Variants of an Antibody Fv Against Azurin

The target is azurin, from bacteria: MQYDNNELTAPATCKEITVTLHHTGKLAKEAMGHNWVLVNTPDVAAVANAGMAAGLASNYVAAGDKRVLAATKVVGGGESTSVTFSTAALKKGGSYAYLCTFPGHYALMHGTFKFE
The starting antibody Fv, heavy chain then light chain, each numbered sequentially: VH: DVQLQESGPSLVKPSQTLSLTCSVTGDSIAFQFWSWIRKFPGNRLEYMGFVLYAEITGYNPSLKSRISITRDTSKNQYYLDLNSVTTEDTATYYCANLGDDYWGQGTLVTVSA VL: DIVLTQSPATLSVTPGNSVSLSCRASQSVHLFLHWYQQKSHESPRLLIKYASTRFSGIPSRFSGSGSGTDFTLSINSVETEDFGMYFCQQDSKQNRTFGGGTKLEIK

Here is the predicted structure of the unmutated complex.
Amino acid sequence: MQYDNNELTAPATCKEITVTLHHTGKLAKEAMGHNWVLVNTPDVAAVANAGMAAGLASNYVAAGDKRVLAATKVVGGGESTSVTFSTAALKKGGSYAYLCTFPGHYALMHGTFKFE
Amino acid sequence: DVQLQESGPSLVKPSQTLSLTCSVTGDSIAFQFWSWIRKFPGNRLEYMGFVLYAEITGYNPSLKSRISITRDTSKNQYYLDLNSVTTEDTATYYCANLGDDYWGQGTLVTVSA
Amino acid sequence: DIVLTQSPATLSVTPGNSVSLSCRASQSVHLFLHWYQQKSHESPRLLIKYASTRFSGIPSRFSGSGSGTDFTLSINSVETEDFGMYFCQQDSKQNRTFGGGTKLEIK
């Protein structure tokens, strides 16, 4: 249970970014779901905790959470999902992190997103 | 209010297994990750590992061959087993939820013949 | 493993003076660096998360700075209750590690 990388980079010249998440495990999304959620780095734990309370039906992301910059849905083993998001709210050189908000997963599933 | 409390023996002989219990009140251990940390004489802290749902664990590589962290959600407790202890394992052991900064009071375990 | 080296090991200070404590990581931890205080006979408590964000209830005389490999905890006008151990801790990688600690003691 972990992302393949702990760092992702996108050029600051990009206007849109697509992130594709492949769940290479075998368990259903109810038992071992994964998503990809982009936040400002200080917000990692707070977004994870709010997502846990929001539940699977909300893809473990609280509705209207302003701290969430982009999010995929939750997928189970063998599934894939993508999110395409605008970079308008990102700053070159800003401090961004990504995490899985499935309950408890951010302990192992987080990384740095560089917008350079 | 969330409280964590360590319990177990204060004295363990070399080569035995050190077994500790963390009792949690005020929140369910079914959620988030739950850690063990120890403080050696001389005030050095060492992260030992964690457990989360589906008994998923992450262990400090230096302890991987000797450590087991488990839980019992029906008792709202999680556990540390450290096998084959030596005097170098003498430390104060803490259970903790690092995400929300909840710590037990710590329990001193002395490993001595 | 990411090694966190704290310096100095011991820092003697007269109350009212300001101090800075250093934490250096063996490789970049970005902003995934946290500061804990542990006083005698107490459990550790979180002071600063993500390099510079004070945890709830922490006095404003505590501040953190840095990114990547070099981090600083500053205490402006040290008070008598501030004496004790200070640890940095990283969670940039799966294996969380602590620094060796700095003991803050009365001069």

Every structure and every binding outcome described here is computed; none has been measured in an assay.

1. The first variant carries the light-chain mutation L31Q, in the first light-chain CDR. The starting design has no confidently predicted pose, so no reliable contacts can be assigned to Leu31. The L31Q variant is predicted to associate with the target much more readily than the starting design, and it becomes the working design. Gln31 now hydrogen-bonds to target Thr41 and Thr112 and to the backbone of Tyr96, and also packs against Thr41. A likely reason is polarity: an amide side chain can satisfy polar groups that leucine cannot.

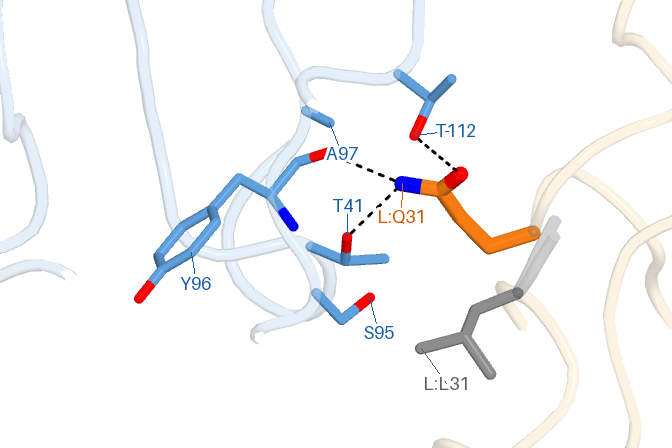
Close-up of the light-chain L31Q mutation near target residues Thr41, Ser95, Tyr96, Ala97 and Thr112, with the old side chain in gray, the new one in orange and the target in blue. Each close-up shows one of several predicted models, with close polar atoms joined by dashes; only those that persist from model to model count as bonds in the text.

2. The next mutation is light R96N, in the third light-chain CDR. In the working design, the Arg96 side chain hydrogen-bonds to the backbone of target Ala107. With R96N introduced, the predicted affinity of the binder for the target falls sharply, and the mutation is dropped. Asn96 makes only slight contact with Leu108, and light Ser92 loses its hydrogen bond to target Asn6. Heavy Phe33 gains packing on Gly104 and His105, without rescuing the prediction. Asparagine is probably too short to replace what arginine does here.

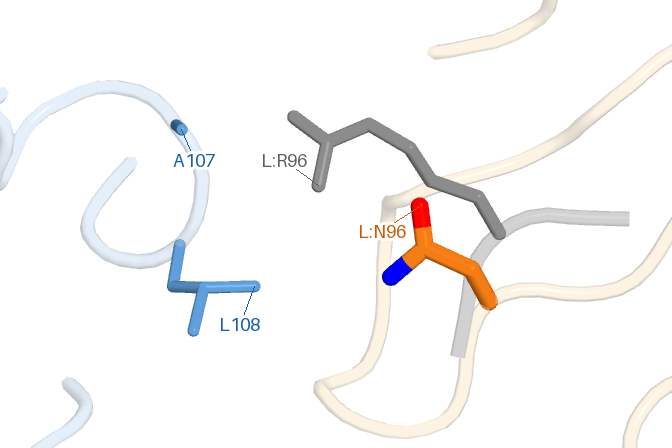
Close-up of the light-chain R96N mutation, with target residues Ala107 and Leu108.

3. Light Y50L alters the second light-chain CDR, where Tyr50 packs against target Thr41 and Val44. For this variant, we'd expect binding to be far weaker than the working design's, which therefore stays unchanged. Yet Leu50 packs on the same two residues, and light His30 even gains a hydrogen bond to target Glu7. The listed contacts do not account for the loss; it may be that the aromatic ring or the hydroxyl of tyrosine matters in a way they miss.

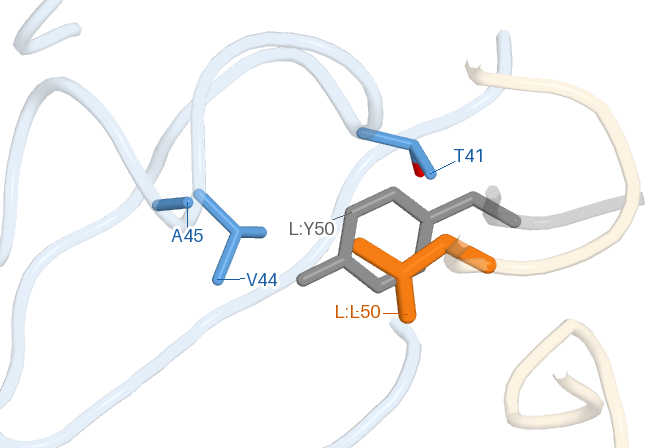
Close-up of the light-chain Y50L mutation, with target residues Thr41, Val44 and Ala45.

4. Light S92G removes a side chain in the third light-chain CDR. Ser92 hydrogen-bonds to target Asn6. The S92G variant is predicted to associate about as readily as the working design, so the mutation is not carried forward. Gly92 still reaches Asn6 through a hydrogen bond from its own backbone, although light His30 loses its bond to the same residue. The serine side chain thus seems replaceable, probably because the backbone can supply the polar contact.

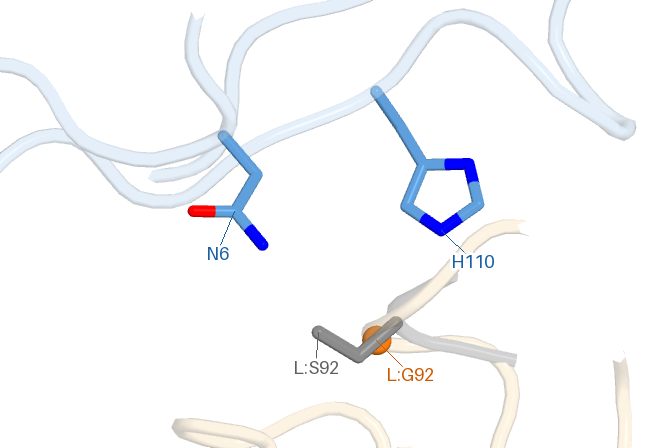
Close-up of the light-chain S92G mutation, with target residues Asn6 and His110.

5. Light R96K returns to Arg96 and its hydrogen bond to the backbone of target Ala107, this time keeping the positive charge. With R96K introduced, the modelled affinity of the binder for the target drops steeply, and the working design stands. Lys96 makes the same hydrogen bond to Ala107, while light Ser92 loses its bond to Asn6. Charge and one shared hydrogen bond are evidently not enough in the model, and the contacts do not fully explain why.

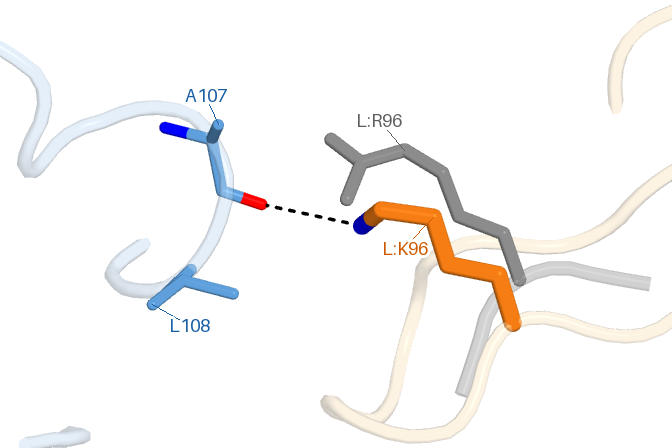
Close-up of the light-chain R96K mutation, with target residues Ala107 and Leu108.

6. Light D91L replaces an acidic residue in the third light-chain CDR. Asp91 meets the target through its backbone, which hydrogen-bonds to His110. For the D91L variant, we'd expect binding to be weaker than the working design's, and the mutation is not kept. The backbone hydrogen bond survives, and heavy Phe31, Leu52 and Tyr53 all gain packing. The loss may therefore lie in the side chain, since leucine swaps a negative charge for a greasy surface close to a histidine.

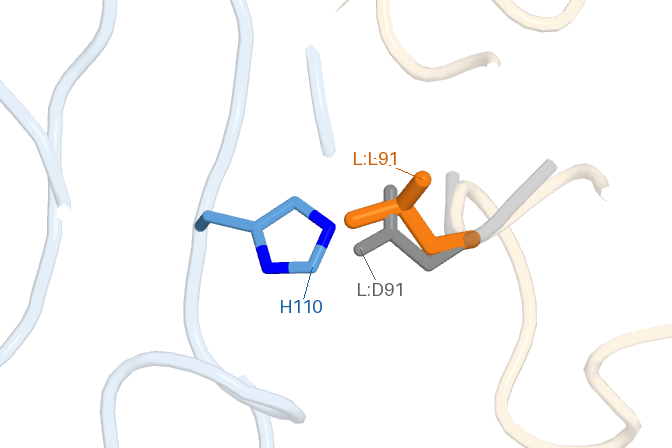
Close-up of the light-chain D91L mutation, with target residue His110.

7. Heavy F31N falls in the first heavy-chain CDR, where Phe31 has no steady contact with the target. The F31N variant is predicted to associate more readily than the working design, and it takes over that role. Asn31 itself makes only light contact with target Met52, Pro103 and Gly104. A plausible reading is that a small polar residue suits this spot better than a large hydrophobic ring with nothing steady to pack against.

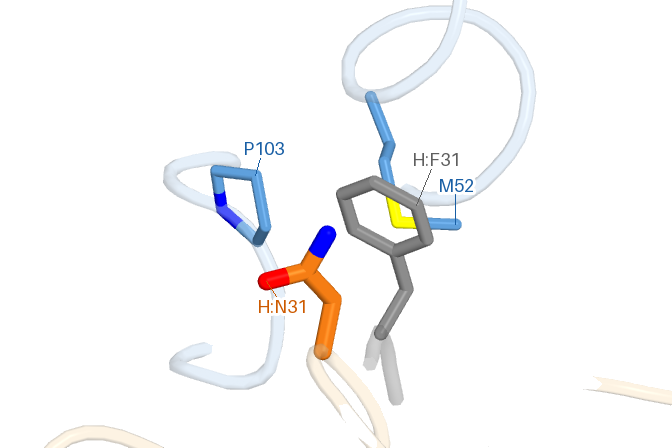
Close-up of the heavy-chain F31N mutation, with target residues Met52 and Pro103.

8. Heavy F33L lies two residues further along the same CDR. Phe33 packs on target Ala107 and Leu108. With F33L introduced, the computed affinity of the binder for the target rises, and the mutation is carried forward. Leu33 packs on the same pair, even as heavy Tyr53 loses contacts with Ala31 and Phe102 and light Ser92 loses its hydrogen bond to Asn6. The smaller hydrophobic side chain perhaps fits better against alanine and leucine, though the contact list alone does not show a gain.

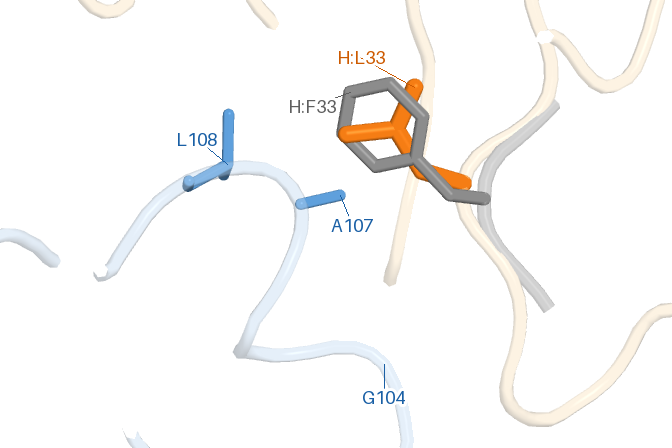
Close-up of the heavy-chain F33L mutation, with target residues Gly104, Ala107 and Leu108.

9. Three mutations come together here: heavy L33F/L52Y and light Y50P. In the working design, heavy Leu33 packs on target Ala107 and Leu108, heavy Leu52 on Met1 and Gly104, and light Tyr50 on Thr41 and Val44. For this variant, we'd expect binding to be far weaker than the working design's, which is retained. No reliable pose is predicted, so no new contacts can be read. Bulkier heavy-chain rings and a rigid proline may each contribute, but the mutations cannot be separated.

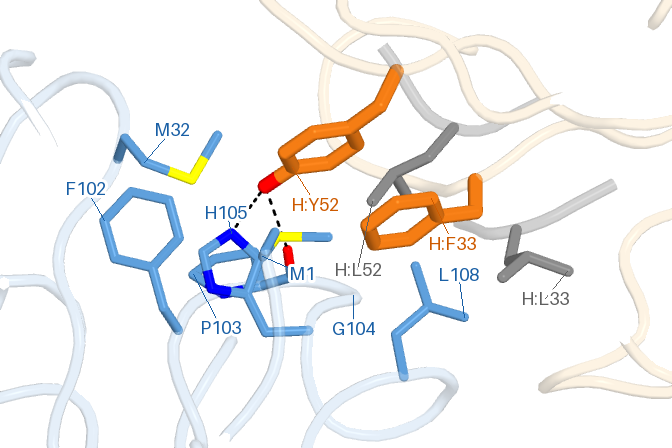
Close-up of the heavy-chain L33F/L52Y mutations, with target residues Met1, Met32, Phe102, Pro103, Gly104, His105 and Leu108.

10. Light R96W tests an aromatic residue in place of Arg96, whose side chain hydrogen-bonds to the backbone of target Ala107. The R96W variant is predicted to associate about as readily as the working design, so Arg96 remains. Trp96 gives up the hydrogen bond and packs on Ala107 and Leu108 instead. Light Ser92 regains its bond to Asn6, while light Gln94 loses one to the backbone of Met1. Broad hydrophobic packing probably compensates for the lost polar contact.

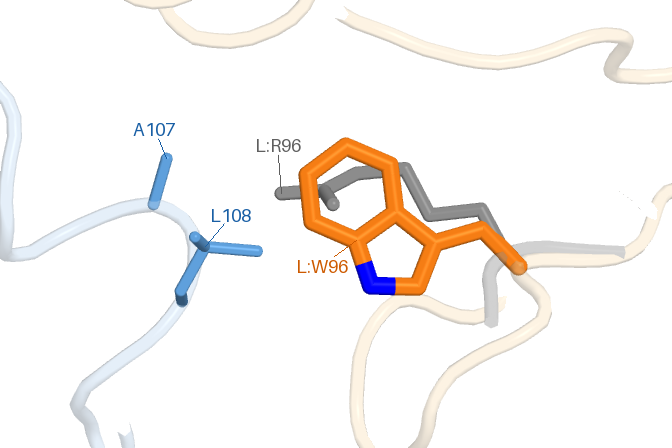
Close-up of the light-chain R96W mutation, with target residues Ala107 and Leu108.

11. Heavy L52V/Y53F/I56R changes three residues of the second heavy-chain CDR. Leu52 packs on target Met1 and Gly104; Tyr53 packs on Met32 and His105 and hydrogen-bonds to the backbone of Pro103; Ile56 grazes Met32. With all three introduced, the predicted affinity of the binder for the target falls, and none is kept. Val52 has no steady contact, Phe53 packs on Met1, Met32 and His105 without the hydrogen bond, and Arg56 still only grazes Met32. Lost packing and a lost hydroxyl are both candidates.

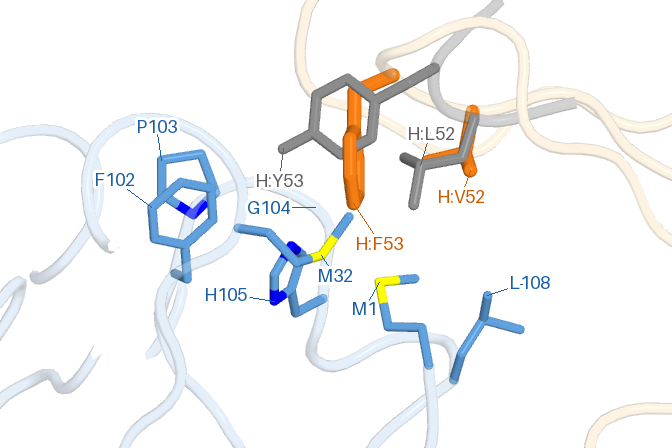
Close-up of the heavy-chain L52V/Y53F mutations, with target residues Met1, Met32, Phe102, Pro103, Gly104, His105 and Leu108.

12. This variant joins heavy A30L/Y53R with light F32W. Ala30 has no steady contact; Tyr53 packs on target Met32 and His105 and bonds to the Pro103 backbone; light Phe32 packs on His110, Gly111 and Thr112. We'd expect binding to be stronger than the working design's, and all three mutations are carried forward. Leu30 brushes Pro103, and Arg53 packs on Phe102. Trp32 packs on Val44, Ala97, His110 and Gly111 and hydrogen-bonds to Thr112. The larger, partly polar tryptophan is a plausible contributor, but the gain belongs to the set.

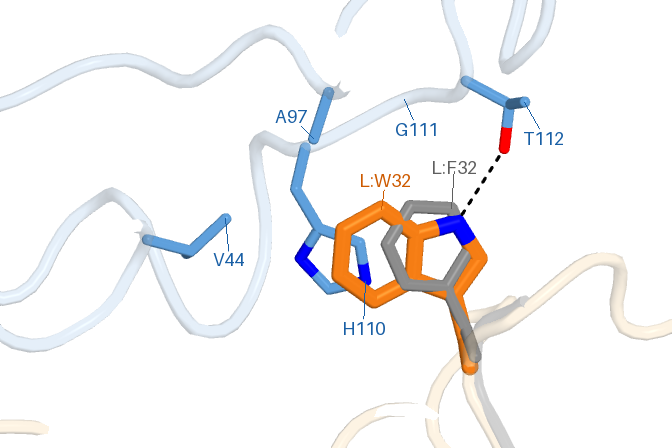
Close-up of the light-chain F32W mutation, with target residues Val44, Ala97, His110, Gly111 and Thr112.

13. Heavy I56V trims a side chain in the second heavy-chain CDR. In the new working design, Ile56 packs on target Met1 and Met32. The I56V variant is predicted to associate about as readily as the working design, and Ile56 is retained. Val56 only touches Met32 lightly. The smaller side chain gives up some hydrophobic contact, apparently at little cost.

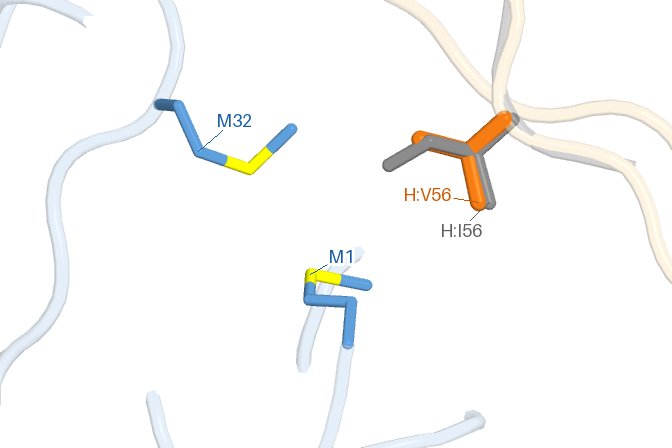
Close-up of the heavy-chain I56V mutation, with target residues Met1 and Met32.

14. Light W32L tests Trp32 alone. That residue packs on target Val44, Ala97, His110 and Gly111 and hydrogen-bonds to Thr112. With W32L introduced, the modelled affinity of the binder for the target falls steeply, and Trp32 stays. The pose shifts: Leu32 packs only on Asn6 and Gly111, and light His30 loses its contacts with Glu7 and Thr112. Leucine has neither the broad aromatic surface nor the polar group of tryptophan, which probably explains much of the loss.

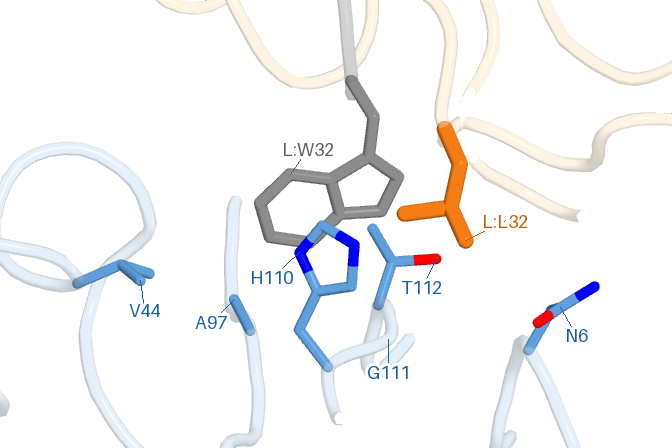
Close-up of the light-chain W32L mutation, with target residues Asn6, Val44, Ala97, His110, Gly111 and Thr112.

15. Heavy L33S puts a small polar residue where Leu33 packs on target Ala107 and Leu108. For the L33S variant, we'd expect binding to be weaker than the working design's, so the mutation is rejected. Ser33 makes only slight contact with Gly104, and packing by heavy Leu52, heavy Ile56 and light Trp32 is also reduced. Serine is likely too small and too polar to cover this hydrophobic pair.

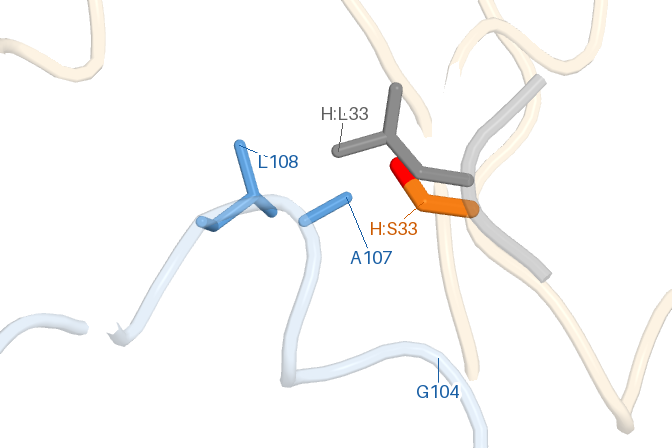
Close-up of the heavy-chain L33S mutation, with target residues Gly104, Ala107 and Leu108.

16. Heavy L33Y is combined with light W32K/D91N. Leu33 packs on target Ala107 and Leu108, Trp32 makes the contacts described above, and the Asp91 backbone hydrogen-bonds to His110. This variant is predicted to associate far less readily than the working design, which stands. No reliable pose emerges, so there are no new contacts to interpret. Replacing the aromatic Trp32 with a charged lysine may be costly, but the three mutations cannot be told apart.

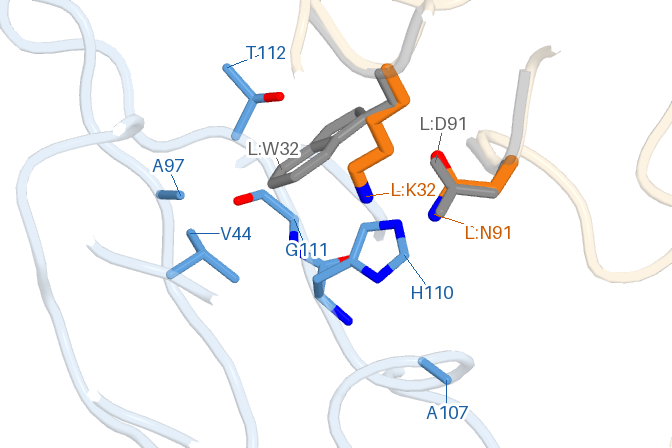
Close-up of the light-chain W32K/D91N mutations laid onto the earlier design's pose, with target residues Val44, Ala97, Ala107, His110, Gly111 and Thr112.

The best design overall is the variant from paragraph 12, with heavy A30L/F31N/F33L/Y53R and light L31Q/F32W relative to the start. It is predicted to bind far better than the starting design: VH: DVQLQESGPSLVKPSQTLSLTCSVTGDSILNQLWSWIRKFPGNRLEYMGFVLRAEITGYNPSLKSRISITRDTSKNQYYLDLNSVTTEDTATYYCANLGDDYWGQGTLVTVSA VL: DIVLTQSPATLSVTPGNSVSLSCRASQSVHQWLHWYQQKSHESPRLLIKYASTRFSGIPSRFSGSGSGTDFTLSINSVETEDFGMYFCQQDSKQNRTFGGGTKLEIK

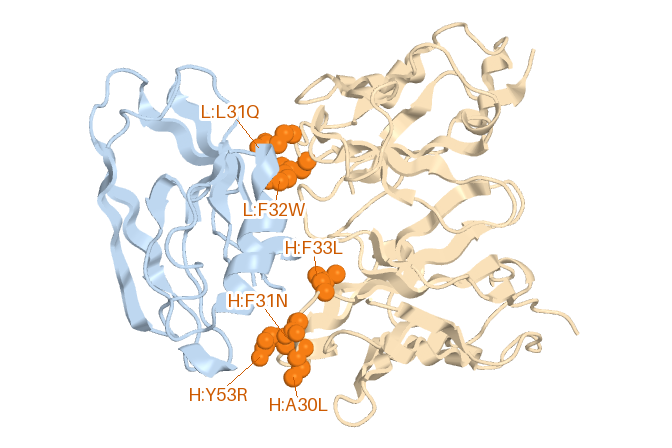
The whole final complex, with the target in pale blue, the binder in pale orange and the side chains that differ from the start shown as orange spheres.

What this target wants from a binder, as far as the predictions show, is a light chain that combines polar and aromatic contacts and a heavy chain that supplies compact hydrophobic ones. At light position 31, they favor glutamine, which reaches Thr41, Thr112 and the backbone of Tyr96. Light 32 calls for a large aromatic residue: leucine fails there, and lysine fails in company with other changes, while the advantage of tryptophan over phenylalanine was never isolated. Light 50 favors tyrosine over leucine, for reasons the contacts leave open. Light 96 accepts arginine or tryptophan but not asparagine or lysine, so a matching charge is no guarantee. Light 91 is best left as aspartate, whereas light 92 tolerates glycine.

On the heavy chain, position 33 favors leucine against Ala107 and Leu108; serine is too slight, and the larger rings do worse, though tyrosine was tried only in combination. Asparagine suits position 31 better than phenylalanine. Position 56 accepts isoleucine or valine. Leucine at 52 packs on Met1 and Gly104, but its replacements were tested only alongside other mutations, as were Leu30 and Arg53, so advice there remains tentative. Above all, the predictions favor avoiding small polar residues at heavy 33 and the loss of the aromatic ring at light 32. They also caution that keeping a contact does not always keep the predicted binding.